# Side-chain swaps in an antibody Fv against a DUF6455 protein

The binder covers a mostly helical surface of a DUF6455 domain-containing protein from Rhodobacterales, where charged side chains, many of them acidic, lie among nonpolar ones. All structures here are computed, and every effect on binding is a prediction drawn from them, not a measurement.

Target sequence: MLNQTVVRKHAALVDRMSDRLGVDLEESAFRGEISPELIPDLVLRCTNCANPEACTRLLDSMEQLEAAPSYCVNRDTLANLR

Starting Fv: VH: QVQLQESGPGLVAPSQSLSITCTVSGFSKRYRQYNWVRQPPGKGLEWLGMIQKDGQTAYNSALKSRLSISKDNSKSQVFLKMNSLHTDDTARYYCARGMLMVARYWGQGTTLTVSS VL: DIVLTQSPASLSASVGETVTITCRASGNVTRLTAWYQQKQGKSPQLLVYYARIEGDGVPSRFSGSGSGTQYSLKINSLQPEDFGSYYCQHPESPHRTFGGGTKLEIK

A model of the two together, with the target as the first chain:
């Protein structure tokens, strides 16, 4: 069972990464482009990231991103929703 | 620190229109989904509608014909309009900011009384 | 639209008791269930999201559970500040309905 503190941290990272990429996950679910169940799955995938500190530093420094960093486990999924 | 503040007319006569403004502060430059929720005295929460980052809206189906939600990103404001007011539209009206399918940040709400 | 049925509608309990509030959906829903607490005269506050994840600053005595059509909020060892109303919500598109609420009162 995952630690709740880790899940909360990575929920924030997914939220911030999607924002920087211009992806609105709630809007995509509303339009039927994704299942609403994908959203918590992205958070759970993010908890397996080997580079959360680098991700945090990137998100702290950038208002917009052209692409998620290569280490992001959600990179391809988020790219397809842009 | 994130703050949402609703402001509205307080008292309005039946059949008239309501306009409530939600002013948002303490967020980054990017805006997210915003929701409007109301609560009649002594009753539960009723979702009214939402506006997405790109301006798309969705409304409570029972109220849809009377509701309009819009925003002005340059002023960090979200607006709720409701036409043809009834006395049972008397309620406290909240705006809330979404995060990953949940309403994380809530305003204090503003009370609307619909009475002659 | 999915209809959410909360039970009980009201509940009286003493400080130190453990209570459970339930939320049943009329059809299949996702694990996106959220629980909100509303103290009298205050705005709602997020307690639990994704059925079981406690929000920031929420005491560990609150726990969410459930799957499918049945979800629960458990409050262990009630404190005086826990009295108020509790609402479940399933934020499925296009409508984000709330349950009818549970009013938790001091006995």
């Amino acid at each position: 069972m995952l630690n709740q503190t880790v899940v909360r941290k990575h929920a924030a990272l997914v939220d911030r990464m999607s924002d920087r990429l211009g992806v609105d996950l709630e809007e995509s679910a509303f339009r039927g482009e994704i299942s609403p169940e994908l959203i918590p799955d992205l958070v759970l995938r993010c908890t397996n990231c080997a580079n959360p500190e680098a991700c945090t530093r990137l998100l702290d420094s950038m208002e917009q991103l052209e692409a998620a960093p290569s280490y992001c486990v959600n990179r391809d999924t988020l790219a397809n929703l842009r | 620190q994130v703050q949402l503040q609703e402001s509205g007319p307080g008292l309005v006569a039946p059949s008239q229109s309501l306009s409530i403004t939600c002013t948002v502060s303490g967020f980054s430059k990017r805006y997210r989904q915003y929701n409007w929720v109301r609560q009649p005295p002594g009753k539960g929460l009723e979702w009214l509608g939402m506006i997405q980052k790109d301006g798309q809206t969705a409304y409570n189906s029972a109220l849809k014909s009377r509701l309009s939600i819009s925003k002005d990103n340059s002023k960090s404001q979200v607006f709720l309009k409701m036409n043809s007011l009834h006395t049972d539209d008397t309620a406290r009206y909240y705006c809330a900011r979404g995060m990953l399918m949940v309403a994380r940040y809530w305003g204090q709400g503003t009370t609307l009384t619909v009475s002659s | 639209d999915i209809v959410l049925t909360q039970s009980p509608a009201s509940l009286s309990a003493s400080v130190g008791e453990t209570v459970t509030i339930t939320c049943r959906a009329s059809g299949n829903v996702t694990r996106l269930t959220a629980w909100y607490q509303q103290k009298q005269g205050k705005s709602p506050q997020l307690l639990v999201y994704y059925a079981r994840i406690e929000g920031d600053g929420v005491p560990s005595r609150f726990s969410g559970s459930g799957s499918g059509t049945q979800y629960s909020l458990k409050i262990n060892s009630l404190q005086p500040e826990d009295f108020g109303s509790y609402y479940c919500q399933h934020p499925e598109s296009p409508h984000r309905t709330f349950g009818g609420g549970t009013k938790l009162e001091i006995k």

Binder residues are marked HC (heavy chain) or LC (light chain), and unmarked residues belong to the target. Numbering is sequential along each chain. Each round modifies the working design, the best one so far.

## 1. LC position 93

LC Ser93→Trp enlarges a CDR-L3 residue that rests against Phe30. The variant seems, in the model, to bind about as strongly as the working design and is not kept. The indole reaches Glu26 and Ala29 as well as Phe30, HC Gln56 meets Phe30, and LC Arg96 pairs with Glu26. There is evidently room for a large ring, but the added contacts bring no clear gain.

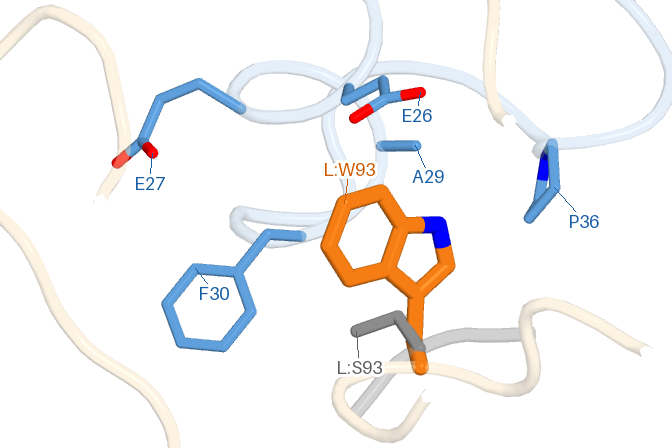
LC Ser93→Trp near Glu26, Ala29 and Phe30, with the old side chain gray, the new one orange and target residues blue. Throughout, dashed lines are the polar contacts of just the one model drawn; some don't hold up in repeat predictions, and the text doesn't count them.

## 2. HC position 101

HC Met101→His alters a CDR-H3 residue that packs against Glu26 and Ile39 and hydrogen-bonds to Glu26 through its backbone. The swap is predicted to weaken the interaction and is dropped. No reliable pose emerges, but a rigid, polar ring may fit beside Ile39 less well than flexible methionine.

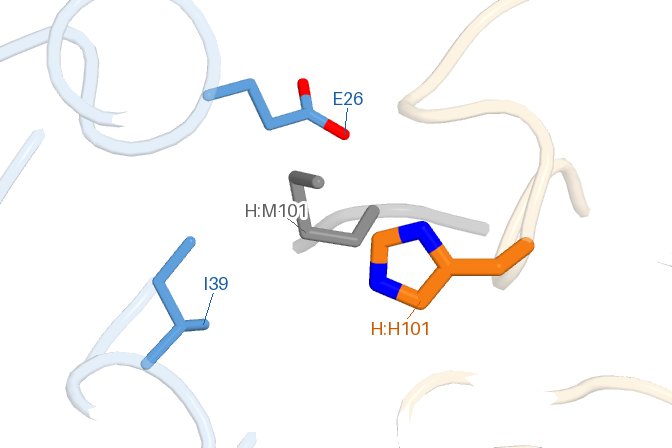
HC Met101→His overlaid on the earlier pose, with Glu26 and Ile39.

## 3. LC position 50

LC Tyr50→Gln removes an aromatic ring that lies against Pro40. Predicted binding parallels that of the working design, which stays in place. Glutamine still packs on Pro40, although LC Arg31 loses its own contact there. The ring itself appears dispensable.

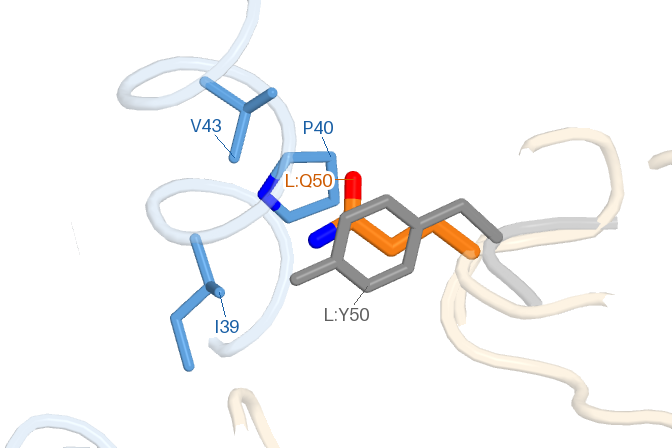
LC Tyr50→Gln beside Ile39, Pro40 and Val43.

## 4. LC position 50

LC Tyr50→Gly removes the side chain that covers Pro40 altogether. The binder's modeled hold is weaker, its placement is uncertain, and tyrosine stays. Together with round 3, this suggests that the position needs some bulk against the proline, though glycine could also loosen the loop.

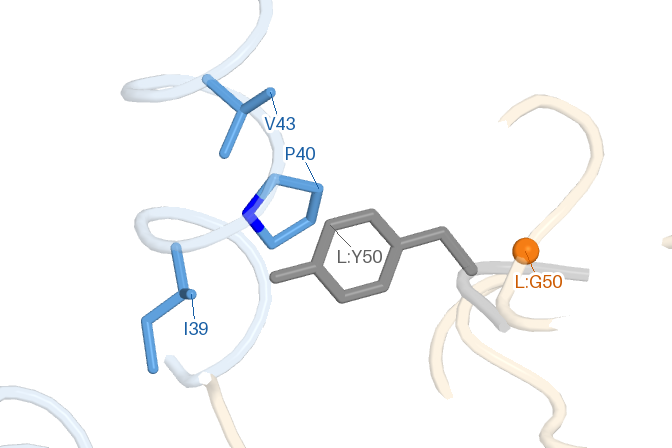
LC Tyr50→Gly overlaid on the earlier pose, with Ile39, Pro40 and Val43.

## 5. CDR-H3 and CDR-L1

This round combines HC Gly98→Ala, HC Met101→Glu, LC Thr30→Pro and LC Arg31→Ser. HC Gly98 grazes Glu26, HC Met101 packs on Glu26 and Ile39, and LC Thr30 touches Glu37. LC Arg31 forms salt bridges with Glu37 and Asp41.

The variant is predicted to bind less strongly and is set aside. Its pose is unresolved. Placing a carboxylate near Glu26 and removing the arginine's salt bridges are both plausible costs, but the swaps cannot be separated.

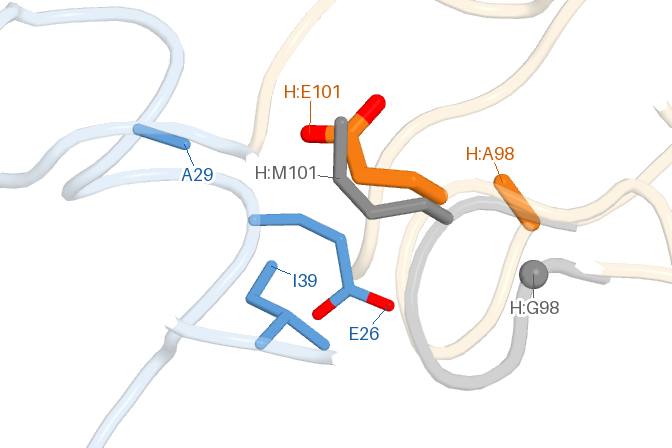
HC Met101→Glu and HC Gly98→Ala near Glu26, Ala29 and Ile39.

## 6. CDR-H1 and CDR-L2

HC Arg30→Lys and LC Asp56→Ser change the salt-bridge partners of Asp19 and Arg8, respectively. Together they leave the predicted interaction about the same and are not adopted.

Lysine keeps the Asp19 bridge but not the hydrogen bond to its backbone, while serine makes no lasting contact. The pose shifts, bringing HC Leu100 onto Val14 and Leu25 and breaking backbone hydrogen bonds from CDR-L2 to Gln4. These gains and losses may offset one another.

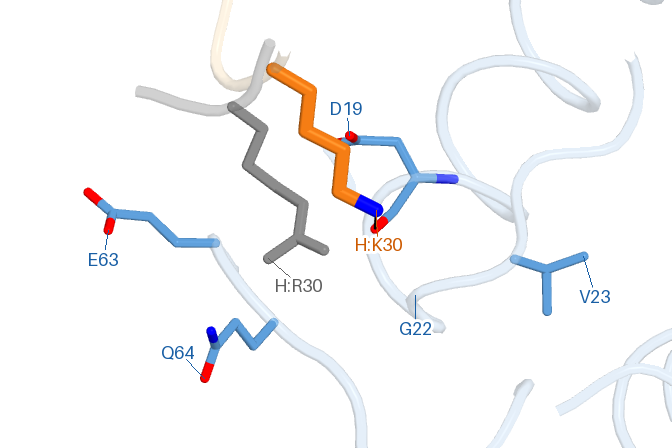
HC Arg30→Lys near Asp19, Gly22 and Val23.

## 7. CDR-H1 and the LC framework

HC Arg30→Tyr replaces a partner of Asp19, and LC Tyr49→Lys replaces a residue that brushes Arg8 and Ala11. Computed binding falls below that of the working design, so neither is kept. The model gives no dependable pose. Tyrosine cannot form the salt bridge and lysine may repel Arg8, so either could contribute.

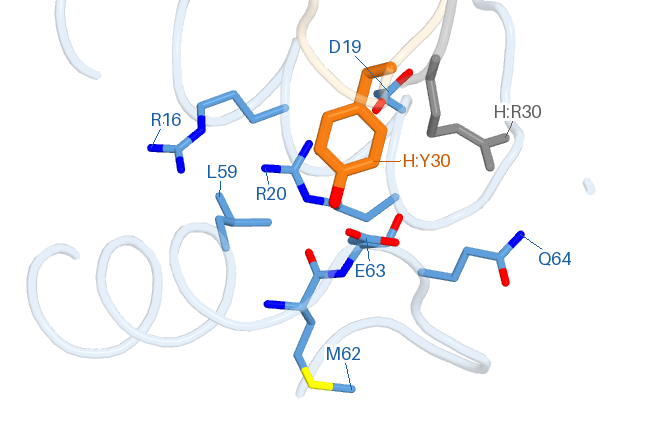
HC Arg30→Tyr overlaid on the earlier pose, with Arg16, Asp19 and Arg20.

## 8. Swaps in both chains

The swaps are HC Gln52→Glu, HC Leu100→Arg, LC Arg31→Tyr and LC Glu54→Asn. HC Gln52 lies against Glu27, and HC Leu100 against Ala11, Asp15 and Ile39. LC Arg31 pairs with Glu37 and Asp41, while the LC Glu54 backbone bonds to Gln4 and Arg8.

The predicted hold is weaker, and the set is discarded. No settled pose is available, but likely liabilities include an acid beside Glu27, a charge in leucine's largely nonpolar site and the lost salt bridges.

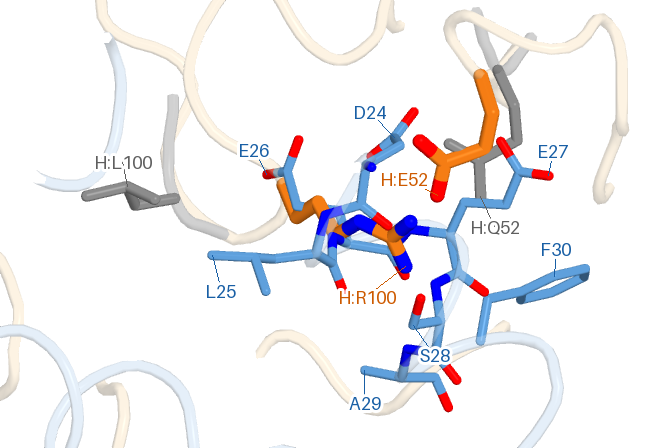
HC Leu100→Arg and HC Gln52→Glu overlaid on the earlier pose, with Leu25, Glu26, Glu27 and Phe30.

## 9. The HC loops and CDR-L1

HC Arg32→Gln and HC Asp54→Leu replace residues that form salt bridges with Asp15 and Arg31, respectively. They come with HC Leu100→Asp, at the Ala11, Asp15 and Ile39 site, and LC Leu32→Gly, over Pro36 and Pro40.

The variant is predicted to bind far less strongly and is not kept. It cannot be placed with confidence. Trading a positive charge near Asp15 for a negative one while removing nonpolar packing could explain the drop.

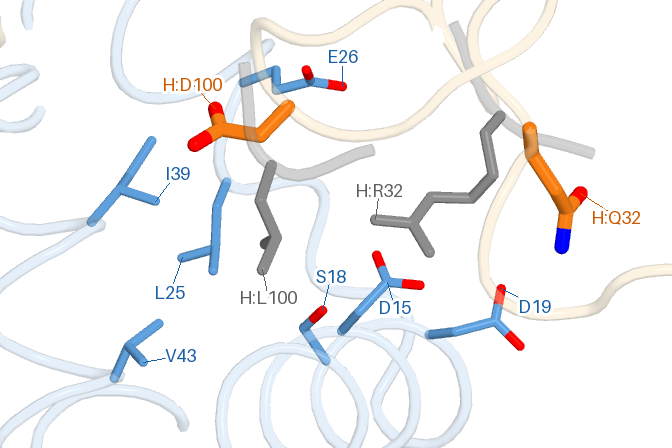
HC Leu100→Asp and HC Arg32→Gln overlaid on the earlier pose, with Asp15, Asp19 and Ile39.

## 10. HC position 32

HC Arg32→Asn changes a residue that engages both the carboxylate and the backbone of Asp15. This swap alone weakens the computed interaction, so arginine stays. The pose is uncertain, but short, neutral asparagine probably lacks the reach and charge that Asp15 favors.

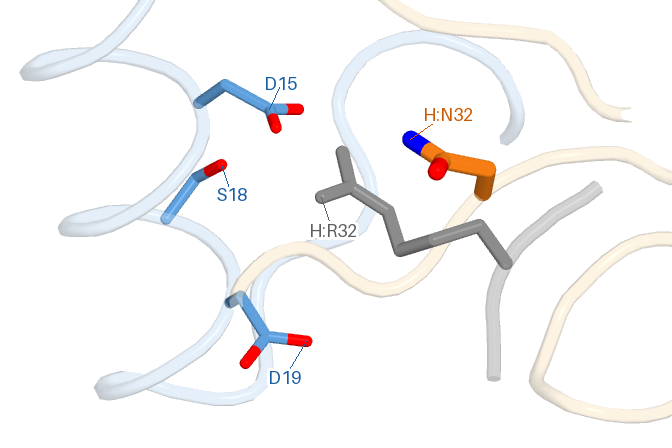
HC Arg32→Asn overlaid on the earlier pose, with Asp15, Ser18 and Asp19.

## 11. CDR-H1, CDR-L2 and CDR-L3

HC Arg30→Gln and HC Arg32→Ile neutralize the partners of Asp19 and Asp15. They are joined by LC Gly55→Leu, at the edge of Arg8, and LC Pro94→Ala, against Phe30. The variant's predicted binding underperforms the working design, and it is dropped. No clear pose results. Loss of the HC Arg32 charge would agree with round 10, although the other swaps may contribute.

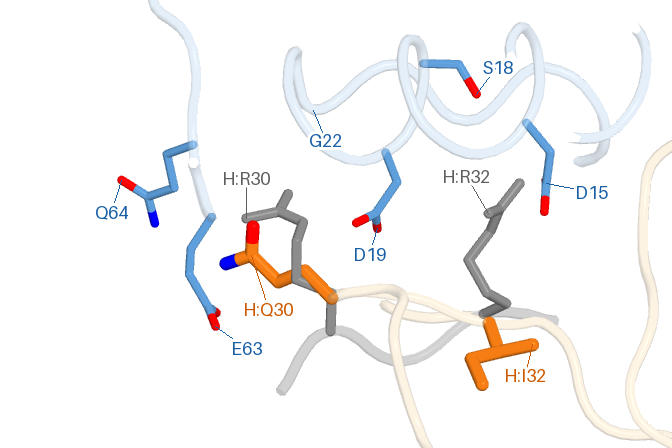
HC Arg32→Ile and HC Arg30→Gln near Asp15, Ser18 and Asp19.

## 12. LC position 94

LC Pro94→Arg replaces a residue that packs on Phe30. The modeled hold is stronger, and this variant becomes the working design.

Arginine keeps the Phe30 contact and adds a salt bridge to Glu27. Its long hydrocarbon stem and charged tip probably suit this pairing of ring and acid. The pose also shifts: HC Gln33 bonds to Glu26 and HC Leu100 reaches Val14, while HC Gln52 and HC Asp54 no longer pack on Glu27.

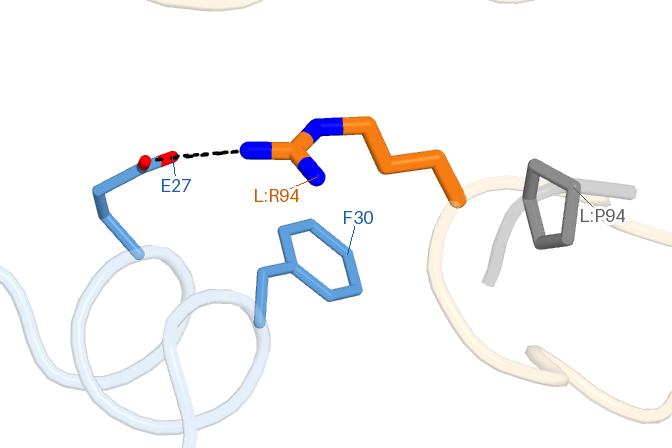
LC Pro94→Arg with Glu27 and Phe30, the earlier binder overlaid on the variant's pose.

## 13. HC position 100

HC Leu100→Arg is now tested alone, with leucine contacting Ala11, Val14, Asp15, Leu25 and Ile39. The variant seems to bind far less strongly in the model, and leucine is retained. No trustworthy pose is found. Despite nearby Asp15, this mainly nonpolar site probably accommodates charge poorly, consistent with rounds 8 and 9.

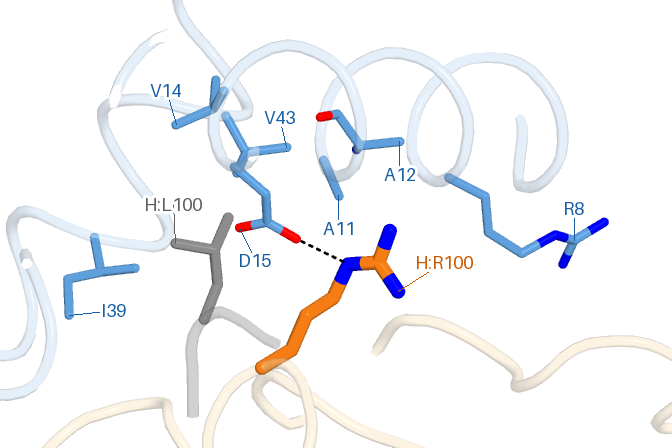
HC Leu100→Arg among Ala11, Val14, Asp15 and Ile39.

## 14. CDR-H1, CDR-H3 and CDR-L2

The swaps are HC Phe27→Lys, HC Arg30→Lys, HC Arg104→His and LC Gly55→Lys. HC Phe27 has no stable target contact, and HC Arg30 now packs on Asp19, close to Arg20. HC Arg104 grazes Arg8, and LC Gly55 grazes Met1 and Leu2.

The set is predicted to weaken the interaction and is not adopted. HC Lys27 only brushes Asp60, HC His104 lightly touches Arg8 and Ala11, and the other lysines find no steady partner. LC Tyr49 leaves Ala11, while LC Tyr50 reaches Val43. These mixed changes reveal no clear cause.

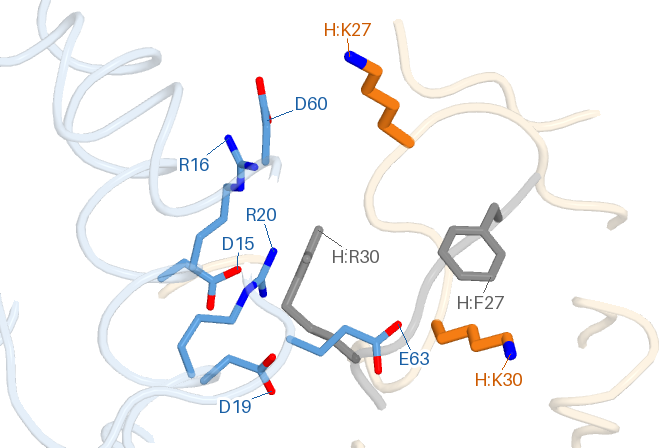
HC Arg30→Lys and HC Phe27→Lys near Asp19, Arg20 and Asp60.

## 15. HC positions 29 and 99

HC Lys29→Gly changes a residue with no lasting target contact, and HC Met99→Phe changes one lying across Ala11, Ala12 and Asp15. Predicted binding far outperforms the working design, and both swaps are carried forward.

Phenylalanine packs on Ala11 and Asp15, while glycine stays off the target. In the shifted pose, HC Asp54 returns to Glu27 and HC Gln56 meets Phe30, but HC Gln33 releases Glu26. A flat ring may sit well on the alanine-bearing helix, and glycine may let CDR-H1 relax. The contacts alone do not explain so large a gain or assign it to either swap.

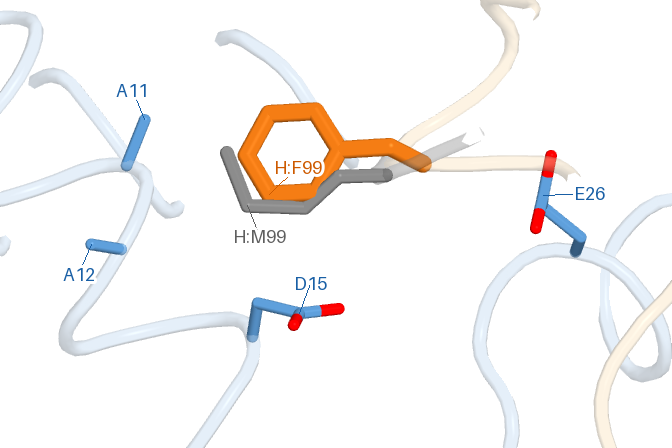
HC Met99→Phe beside Ala11, Ala12 and Asp15.

## 16. CDR-H2 and the LC loops

This round combines HC Asp54→Gln, LC Leu32→Phe, LC Asp56→Glu and LC Arg94→Leu. HC Asp54 contacts Glu27 and pairs with Arg31, LC Leu32 covers Pro36 and Pro40, and LC Asp56 pairs with Arg8. LC Arg94 now packs on Phe30 and hydrogen-bonds to its backbone.

The computed hold is far weaker, and the working design stands. The new residues keep the packing on Glu27, the prolines and Phe30, but both salt bridges and the hydrogen bonds to Glu27 and Phe30 disappear. LC Ser93 also loses its bond to the Ala29 backbone. Packing alone apparently cannot make up for these combined polar losses.

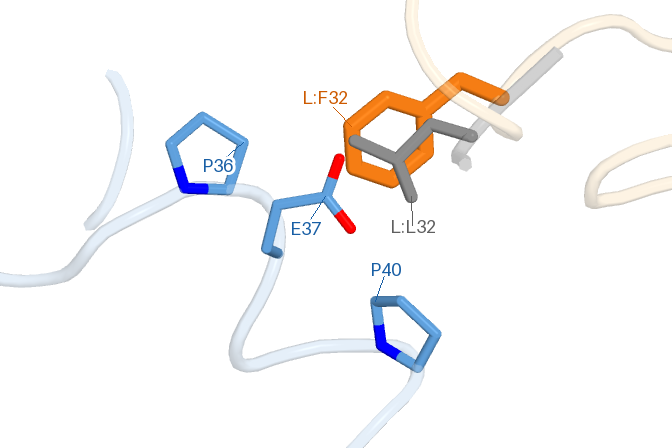
LC Leu32→Phe beside Pro36, Glu37 and Pro40.

## 17. CDR-H2 and CDR-L2

HC Gln52→Leu, HC Lys53→Arg and HC Asp54→Ser are combined with LC Glu54→Leu. HC Gln52 touches Phe30, HC Lys53 touches Asp24, and HC Asp54 pairs with Arg31 but sits near the like charge of Glu27. The LC Glu54 backbone bonds to Gln4 and Arg8.

The variant is predicted to bind more strongly and becomes the working design. HC Leu52 packs across Glu26, Glu27 and Phe30. HC Arg53 forms a salt bridge with Asp19, lies against Gly22 and Asp24, and makes backbone hydrogen bonds to Asp24 and Glu27. HC Ser54 gives up the Arg31 bridge but hydrogen-bonds to Glu27 without repelling it. LC Leu54 keeps the backbone bonds. A better charge match to this acidic stretch is a plausible reason, though no swap is isolated.

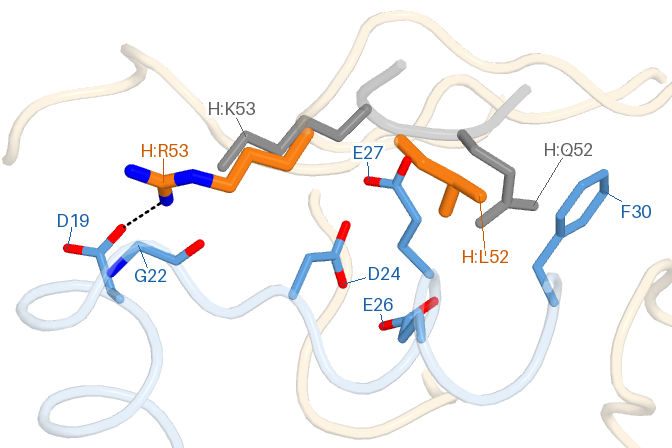
HC Lys53→Arg and HC Gln52→Leu with Asp19, Asp24, Glu27 and Phe30.

## The resulting design

The best design overall comes from round 17 and carries the swaps from rounds 12, 15 and 17. It is predicted to bind far better than the starting Fv, with a confidently modeled interface.

Final Fv: VH: QVQLQESGPGLVAPSQSLSITCTVSGFSGRYRQYNWVRQPPGKGLEWLGMILRSGQTAYNSALKSRLSISKDNSKSQVFLKMNSLHTDDTARYYCARGFLMVARYWGQGTTLTVSS VL: DIVLTQSPASLSASVGETVTITCRASGNVTRLTAWYQQKQGKSPQLLVYYARILGDGVPSRFSGSGSGTQYSLKINSLQPEDFGSYYCQHPESRHRTFGGGTKLEIK

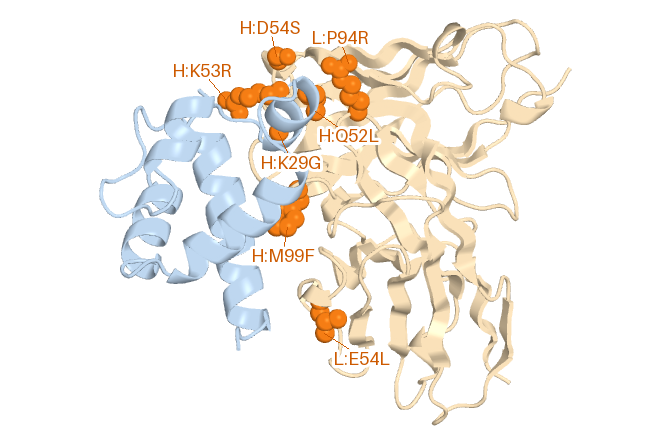
The final complex, with the target pale blue, the binder pale orange and side chains that differ from the start as orange spheres.

## What the target wants from a binder

The predictions favor a nonpolar CDR-H3 flanked by long, positive side chains. HC Leu100 and HC Met101 cover the patch around Ala11 and Ile39, with HC Phe99 alongside on the helix. LC Leu32 and LC Tyr50 cover Pro40, and glutamine can stand in at LC 50.

Arginine is favored at HC 32, facing Asp15 and Asp19, and at LC 94, where it packs on Phe30 and bonds to its backbone. HC Arg53, LC Arg31 and LC Arg96 pair with Asp19, Asp41 and Glu26, respectively, though none is tested alone. Near Glu27, the best model has leucine at HC 52 and a small, neutral hydrogen-bonding residue at HC 54. CDR-L2 meets Gln4 and Arg8 mainly through its backbone and LC Asp56.

The predictions argue against charge at HC 100, histidine at HC 101, glycine at LC 50 and a neutral residue at HC 32. Adding acids beside Asp15, Glu26 or Glu27 also looks unfavorable, although that evidence comes only from combined swaps.